User: The target is a DUF982 domain-containing protein from Shinella: MPTTHWNRKLGILLPGALRPRFIEDIGNAMYVLAELWPVTYGKAYQRALAFCARALEGRGSAVRARLAFIAAAREARVQIVS
The starting binder is a nanobody, numbered sequentially along its chain: EVQLVESGGGLVQPGGSLRLSCAASGYTSSSKLRGWYRQAPGKGREFVAAITYSGITTYADSVKGRFTISRDNSKNTVYLQMNSLRAEDTAVYYCAAIDFSGGIKFYWGQGTQVTVSS

Predicted complex (target, then binder):
């Protein structure tokens, strides 16, 4: 059973947020990308979605999904705080 | 179009059990992931559990071993069996359908309140 949990929480500060949101699993990462992200485009954004979906379908790597999420945050200029 | 209707919420004592149901209607893709999210007062919505069409399940660490997600594809319905409930499980529980076919699209139910209190 592939893991969908991140051993280390990832903190991000979404535009307009007063406090960081801490993400420790793929389900929360997907929710953030789909519902709260400041853009709906970009190569890193699309890769992050694909890796998260693959992980939730039991065919992916949580580590790769986390790295893809970090790249999407950098692309969209979403601040990483941890 | 796609509609999700939750049921089964309520008031329960710590250590108790509840079973949530989520019936879906309208057009759905076989690639849709179904799941449960929850939102406590003053907090953001957070992941609880998900299940693929083929039955692969994923849980948040905070509910692993206590909650079980299942689905009945013939009824287009997903369930969340919640055992060993704690006060920190108190939240509005939202059923979700997640469509990957053209990007990512979340479809949400109206929410059902679960209150765990002595």
């Amino acid at each position: 059973m592939p893991t969908t949990h991140w051993n280390r929480k990832l903190g991000i500060l979404l535009p307009g947020a007063l406090r960081p949101r801490f993400i420790e699993d793929i389900g929360n990462a997907m929710y953030v990308l789909a519902e709260l992200w400041p853009v709906t485009y970009g190569k890193a954004y699309q890769r992050a979605l694909a890796f998260c979906a693959r992980a939730l379908e039991g065919r992916g790597s949580a580590v790769r999904a986390r790295l893809a999420f970090i790249a999407a945050a950098r692309e969209a200029r979403v601040q990483i705080v941890s | 179009e796609v509609q999700l209707v939750e049921s089964g919420g309520g008031l329960v004592q710590p250590g108790g059990s509840l079973r949530l149901s989520c019936a879906a209607s309208g057009y759905t893709s076989s690639s849709k992931l179904r799941g449960w999210y929850r939102q406590a007062p003053g907090k953001g919505r957070e992941f609880v559990a998900a299940i693929t069409y083929s039955g692969i399940t994923t849980y948040a660490d905070s509910v692993k071993g206590r909650f079980t997600i299942s689905r009945d594809n013939s009824k287009n319905t997903v369930y969340l069996q919640m055992n060993s409930l704690r006060a920190e499980d108190t939240a509005v529980y939202y059923c979700a359908a997640i469509d990957f076919s053209g990007g990512i699209k979340f479809y949400w139910g109206q929410g059902t309140q679960v209150t765990v209190s002595s």

Reply: All structures and effects here are computed rather than measured, with each outcome drawn from a comparison of predicted interfaces.

User: Tell me if G to R at position 102 compromises binding.

Reply: No, predicted binding is intact. Neither glycine nor arginine makes a steady target contact from this CDR3 position, which probably explains why a long, charged side chain matters so little. The starting design remains the parent.

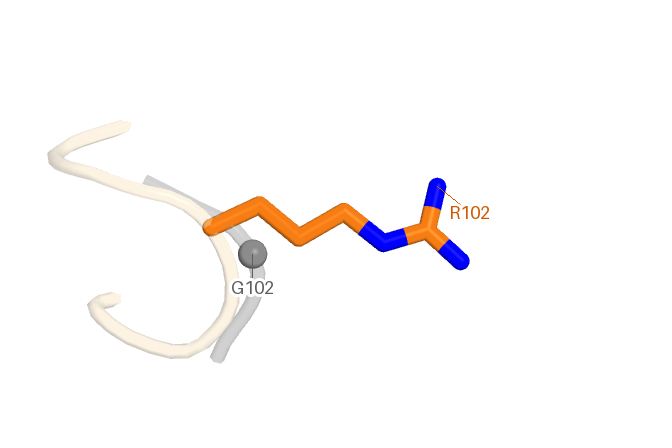
G to R at position 102, with the old side chain in gray and the new in orange; target residues, blue in these close-ups, are too distant to appear. Only one of the repeated predictions is pictured each time, with dashes for its possible hydrogen bonds; a bond that most other predictions lack is treated as absent in the text.

User: What do T to N at position 58 and F to Y at position 106 together do to affinity?

Reply: They lower predicted affinity, so the parent stays. In CDR2, N58 keeps threonine's contacts with target T4 and L56 and adds a hydrogen bond to the L56 backbone. In CDR3, Y106 still lies against target Y31, A34 and E35 and bonds to the Y31 backbone, but loses M30. That lost hydrophobic contact may be the cost, though the two mutations cannot be separated.

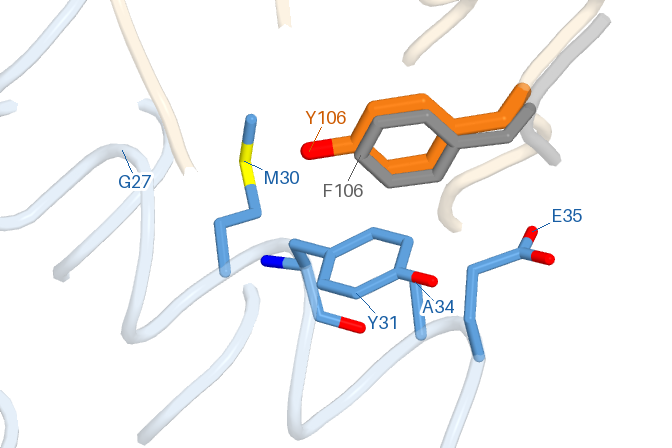
F to Y at position 106, with target M30, Y31, A34 and E35.

User: True or false: compared with the parent, I to Y at position 56 changes binding very little.

Reply: True, as predicted, and the mutation is not kept. The binder's I56 in CDR2 touches only target G58, while the larger tyrosine also reaches target P2, L56 and E57. The broader contact brings no evident gain.

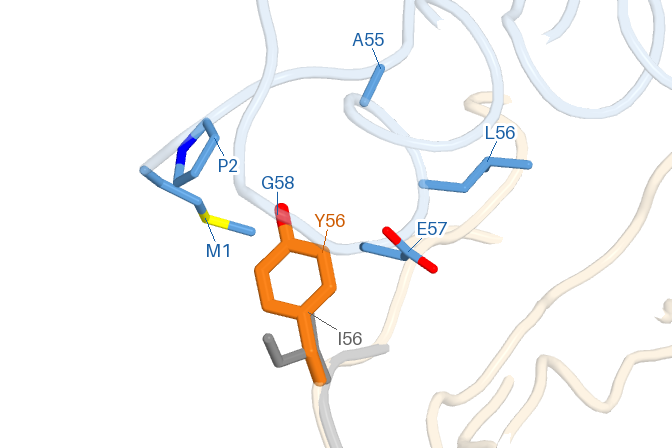
I to Y at position 56, with target P2, L56, E57 and G58.

User: Can you tell me whether F to K at position 106 improves or worsens binding?

Reply: It sharply worsens predicted binding and is dropped. F106 covers M30, Y31, A34 and E35 on a target helix, whereas the lysine mutant has no reliable modelled placement. Lysine could in principle pair with E35, but a flexible, charged chain is probably a poor substitute for a flat hydrophobic ring.

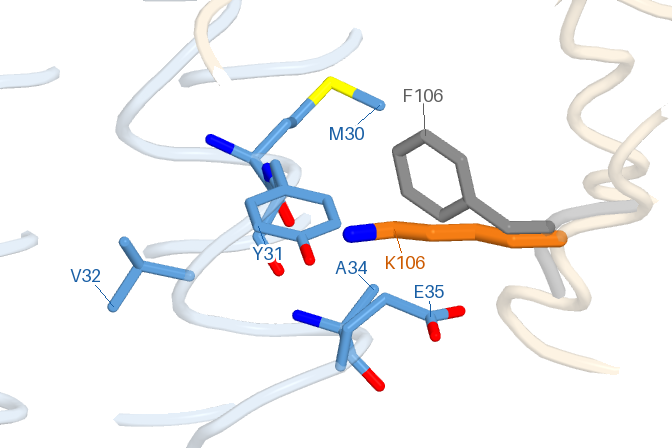
F to K at position 106, overlaid on the parent's pose, with target M30, Y31, A34 and E35.

User: How does F to S at position 106 change affinity?

Reply: It probably lowers it a great deal, and the prediction settles on no convincing complex. Serine is small and polar, so it would leave bare the surface around target M30 and Y31 that phenylalanine covers. The parent keeps F106.

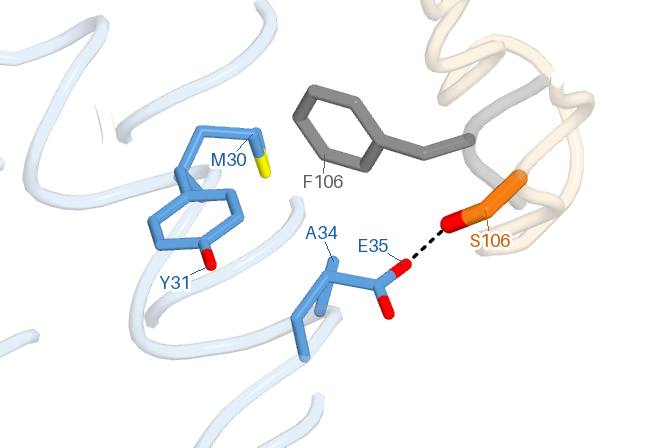
F to S at position 106, with target M30, Y31, A34 and E35.

User: State how I to Y at position 98 alters the interaction with the target.

Reply: The modelled interaction is diminished, so I98 stays. Both side chains rest against target M30 from CDR3, so the contacts alone don't explain the loss. A compact aliphatic group may fit beside methionine better than a long ring with a hydroxyl.

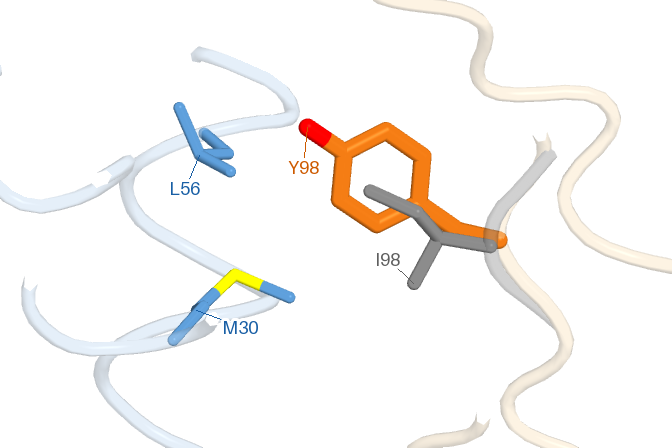
I to Y at position 98, with target M30 and L56.

User: Tell me if F to W at position 100, with F to H at position 106, compromises binding.

Reply: Yes, predicted binding is severely compromised, and neither mutation is kept. The parent's F100 in CDR3 meets target M30, A53 and E57, but this mutant cannot be placed with confidence. Histidine's smaller, polar ring may serve poorly at 106, although tryptophan's bulk could also contribute.

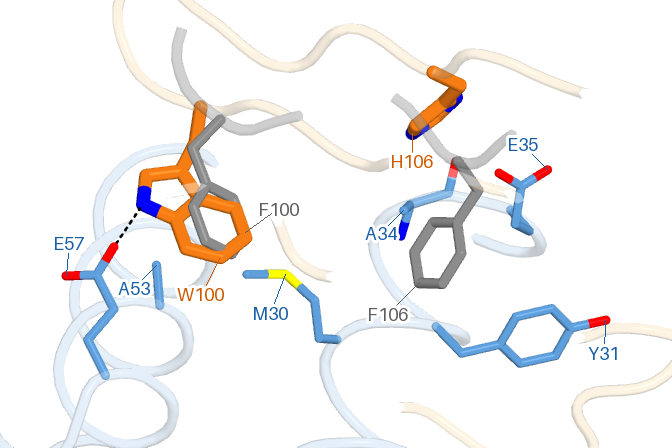
F to W at position 100 and F to H at position 106, with target M30, Y31, A53 and E57.

User: What does F to E at position 100 do to affinity?

Reply: Nothing meaningful; predicted affinity holds steady and the parent is unchanged. Glutamate gives up the ring's contacts with target M30, A53 and E57 and sits near the like charge of E57. The binder's R45 also loses its backbone hydrogen bond to target R21. The contacts don't explain this tolerance, but the ring at 100 appears dispensable.

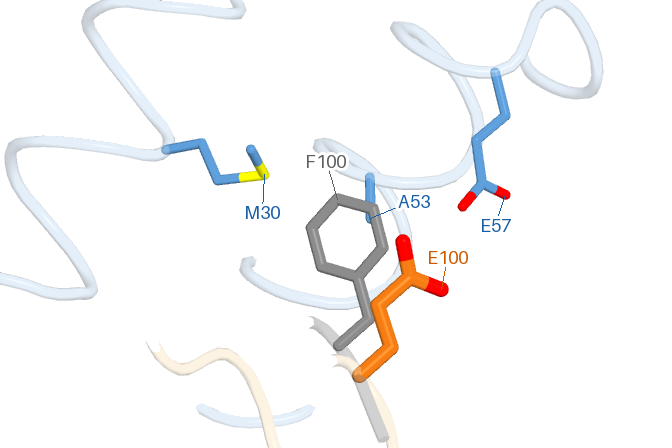
F to E at position 100, with target M30, A53 and E57.

User: True or false: I to E at position 104 changes binding very little.

Reply: False; predicted binding deteriorates badly, with no dependable pose, so I104 stays. This CDR3 isoleucine nestles against M30, A34 and L49, a nonpolar patch on the target's helices. Glutamate would presumably have to shed water there without gaining a partner for its charge.

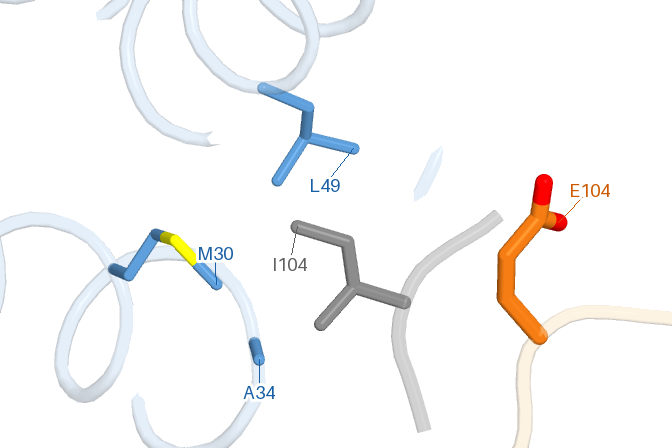
I to E at position 104, overlaid on the parent's pose, with target M30, A34 and L49.

User: Does I to D at position 104 improve or worsen binding?

Reply: It greatly worsens predicted binding and is also dropped. The binder's placement is again uncertain. Aspartate brings the same charge on a shorter chain, and likely offers target M30, A34 and L49 little of isoleucine's hydrocarbon surface.

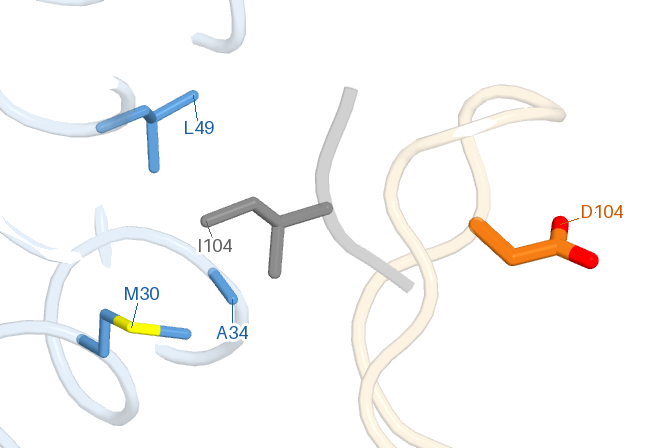
I to D at position 104, overlaid on the parent's pose, with target M30, A34 and L49.

User: How do L to W at position 33 and F to N at position 106 change affinity?

Reply: They probably lower it steeply; no credible complex emerges, and the parent stands. L33 in CDR1 touches target L56, where tryptophan might be crowded. However, a small polar residue at 106 could account for the loss alone, as serine suggests, so this says little about position 33.

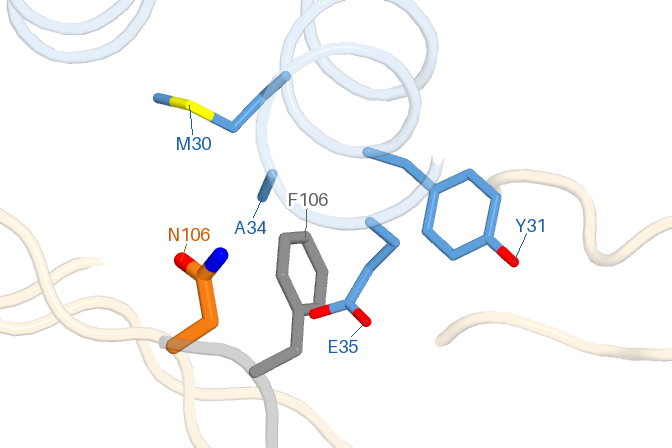
F to N at position 106, with target M30, Y31, A34 and E35.

User: State how T to Y at position 58, with F to R at position 100, alters the interaction.

Reply: The predicted interaction is diminished, and both are set aside. Y58 retains target T4 and L56 and adds hydrogen bonds to the backbone of target L56 and G58. R100 keeps A53 and forms a salt bridge with E57, but loses M30 and approaches the target's positive R59. Repulsion or tyrosine's bulk might offset the new bonds; neither mutation is isolated.

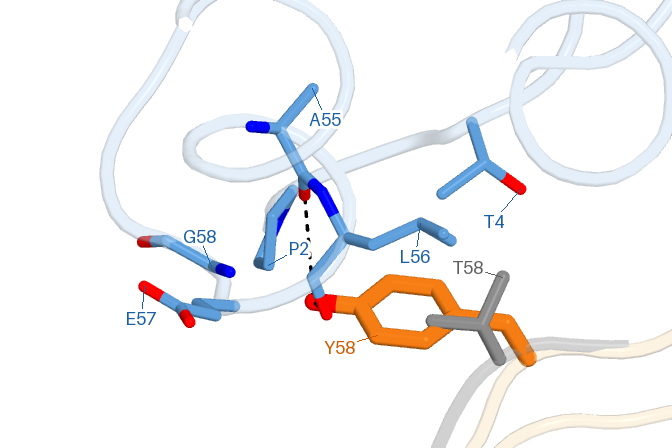
T to Y at position 58, with target T4, L56 and G58.

User: Tell me if I to P at position 98, with I to S at position 104, compromises binding.

Reply: Yes, heavily in the prediction, which finds no trustworthy arrangement. Both isoleucines contact target M30, and both stay in the parent. Proline could distort the base of CDR3, while serine would remove hydrophobic cover from target A34 and L49. Either could be responsible.

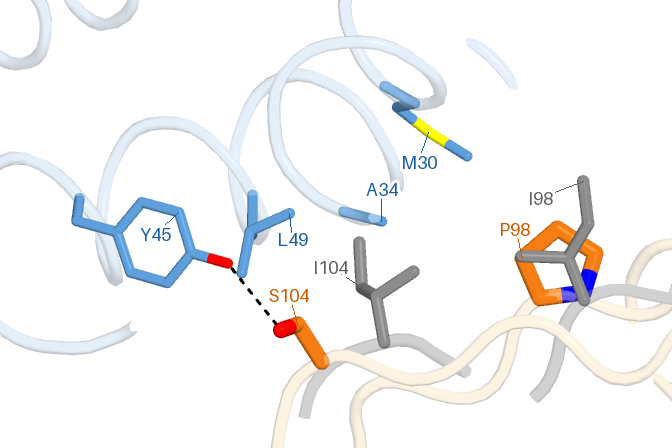
I to P at position 98 and I to S at position 104, with target M30, A34 and L49.

User: What do I to L at position 56 and S to K at position 101 do to affinity?

Reply: They raise predicted affinity, and this mutant becomes the parent. Where isoleucine rests on target G58, leucine only grazes target L56, E57 and G58. Position 101 in CDR3 has no lasting contact as serine or lysine. The contacts don't explain the gain, and neither mutation can take sole credit.

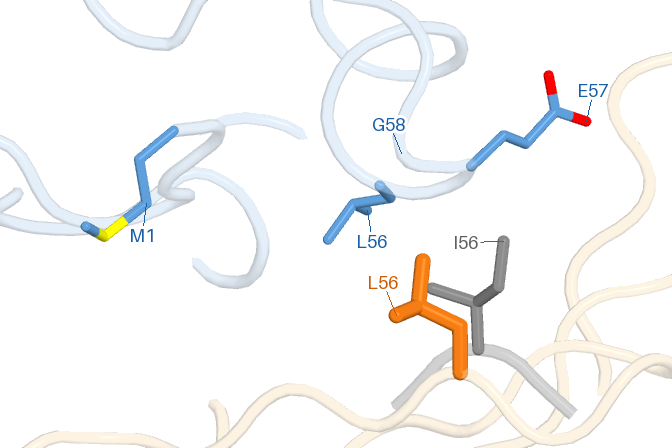
I to L at position 56, with target L56, E57 and G58.

User: True or false: compared with this parent, L to V at position 56 changes binding very little.

Reply: False; predicted binding deteriorates markedly, so leucine stays. The shorter valine only brushes target G58, and the binder's framework Y37 loses its packing against target G27. Reach may matter at 56, since isoleucine, tyrosine and leucine are all longer, but such light contacts hardly explain so large a drop.

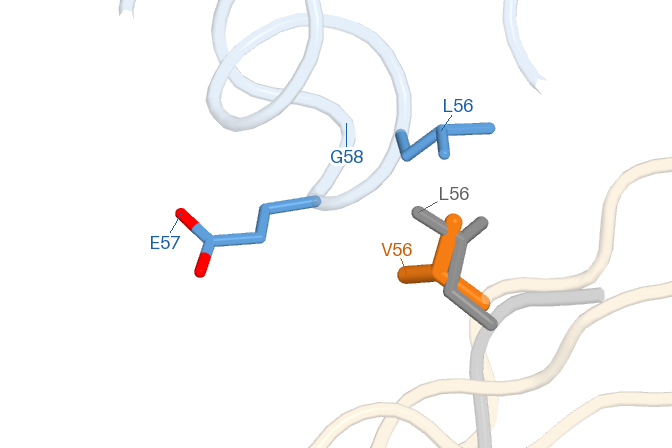
L to V at position 56, with target L56, E57 and G58.

User: Can you tell me whether F to L at position 100 improves or worsens binding?

Reply: It improves predicted binding, and L100 joins the parent. Leucine keeps target A53 and E57 while letting go of M30. Elsewhere, the binder's D61 comes near the like charge of target E24. Neither change explains the gain, though a smaller nonpolar side chain may settle more easily against the helix.

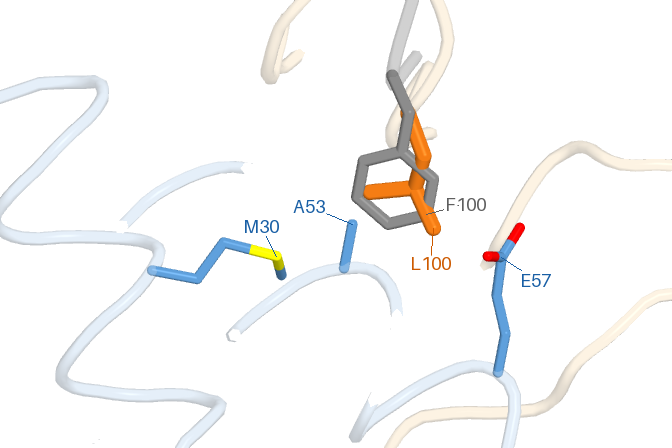
F to L at position 100, with target M30, A53 and E57.

User: How does F to D at position 106 change affinity?

Reply: It probably lowers it drastically, leaving no well-defined complex, so the parent keeps F106. Aspartate would strip the ring from target M30, Y31 and A34 and put a negative charge near E35. Since lysine and serine also fare badly, the missing ring is the likelier common cause.

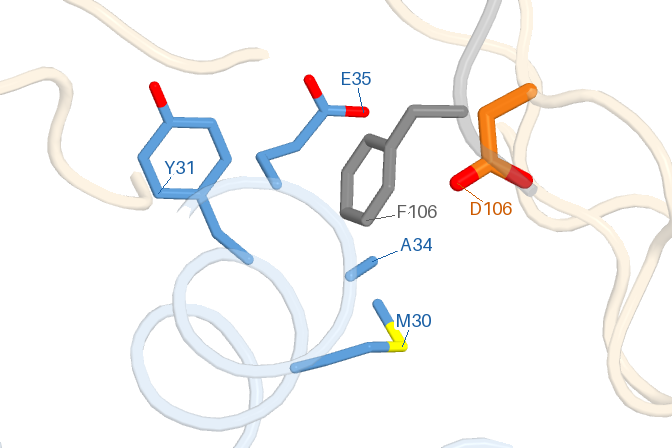
F to D at position 106, overlaid on the parent's pose, with target M30, Y31, A34 and E35.

User: State how T to H at position 58 alters the interaction.

Reply: The predicted interaction is enhanced, and H58 is kept. Histidine preserves the contacts with target T4 and L56 and adds hydrogen bonds to T4 and the L56 backbone. Asparagine and tyrosine also reach that backbone, in double mutants that fare worse, but only histidine bonds to T4. Bridging the target's loop and helix this way may be what helps.

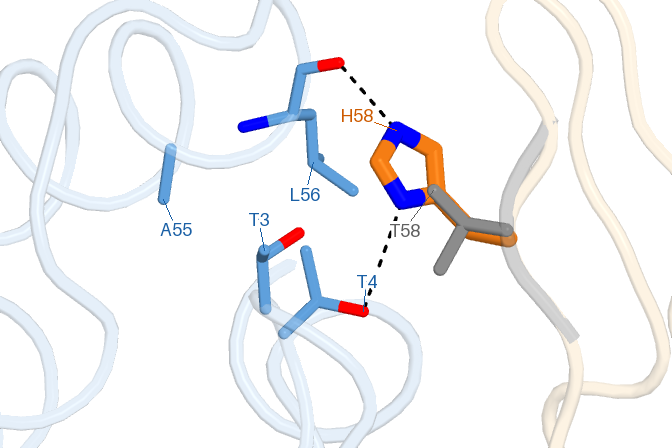
T to H at position 58, with target T3, T4, A55 and L56.

User: Which design is best overall, and what does this target want?

Reply: The best carries I to L at position 56, T to H at position 58, F to L at position 100 and S to K at position 101. Its modelled interface is confident, and it is predicted to bind far better than the start.

Its sequence is: EVQLVESGGGLVQPGGSLRLSCAASGYTSSSKLRGWYRQAPGKGREFVAAITYSGLTHYADSVKGRFTISRDNSKNTVYLQMNSLRAEDTAVYYCAAIDLKGGIKFYWGQGTQVTVSS

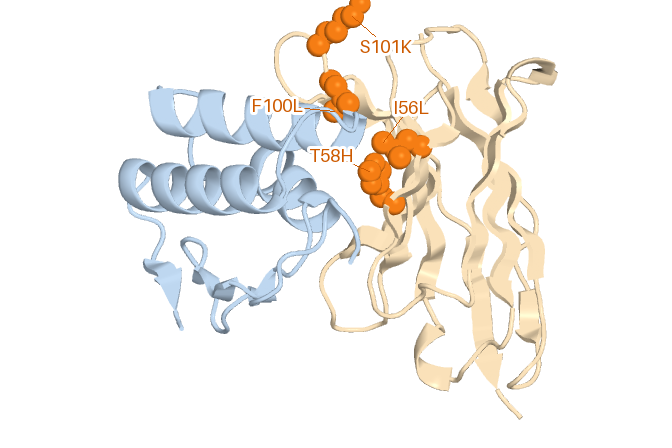
The final complex, with the target pale blue, the binder pale orange and the mutated side chains as orange spheres.

The predictions favor hydrophobic cover for the target's helical surface around M30, Y31, A34 and L49, supplied by phenylalanine at binder position 106 and isoleucine at 104 and 98. Binder L33 adds contact with target M30 and L56. The framework contributes too, though no mutant probes it: Y37, R45 and W108 meet target Y31, F47 meets G27 and N28, and D61 meets H5.

Around this core, the predictions favor histidine at 58 for its hydrogen bonds, a compact leucine at 100, and leucine at 56, whose gain comes paired with lysine at 101. Position 102 tolerates arginine. They argue against charged or small polar residues at 104 and 106, tyrosine at 98 and valine at 56, and against assuming that extra hydrogen bonds or a salt bridge will by themselves improve a design.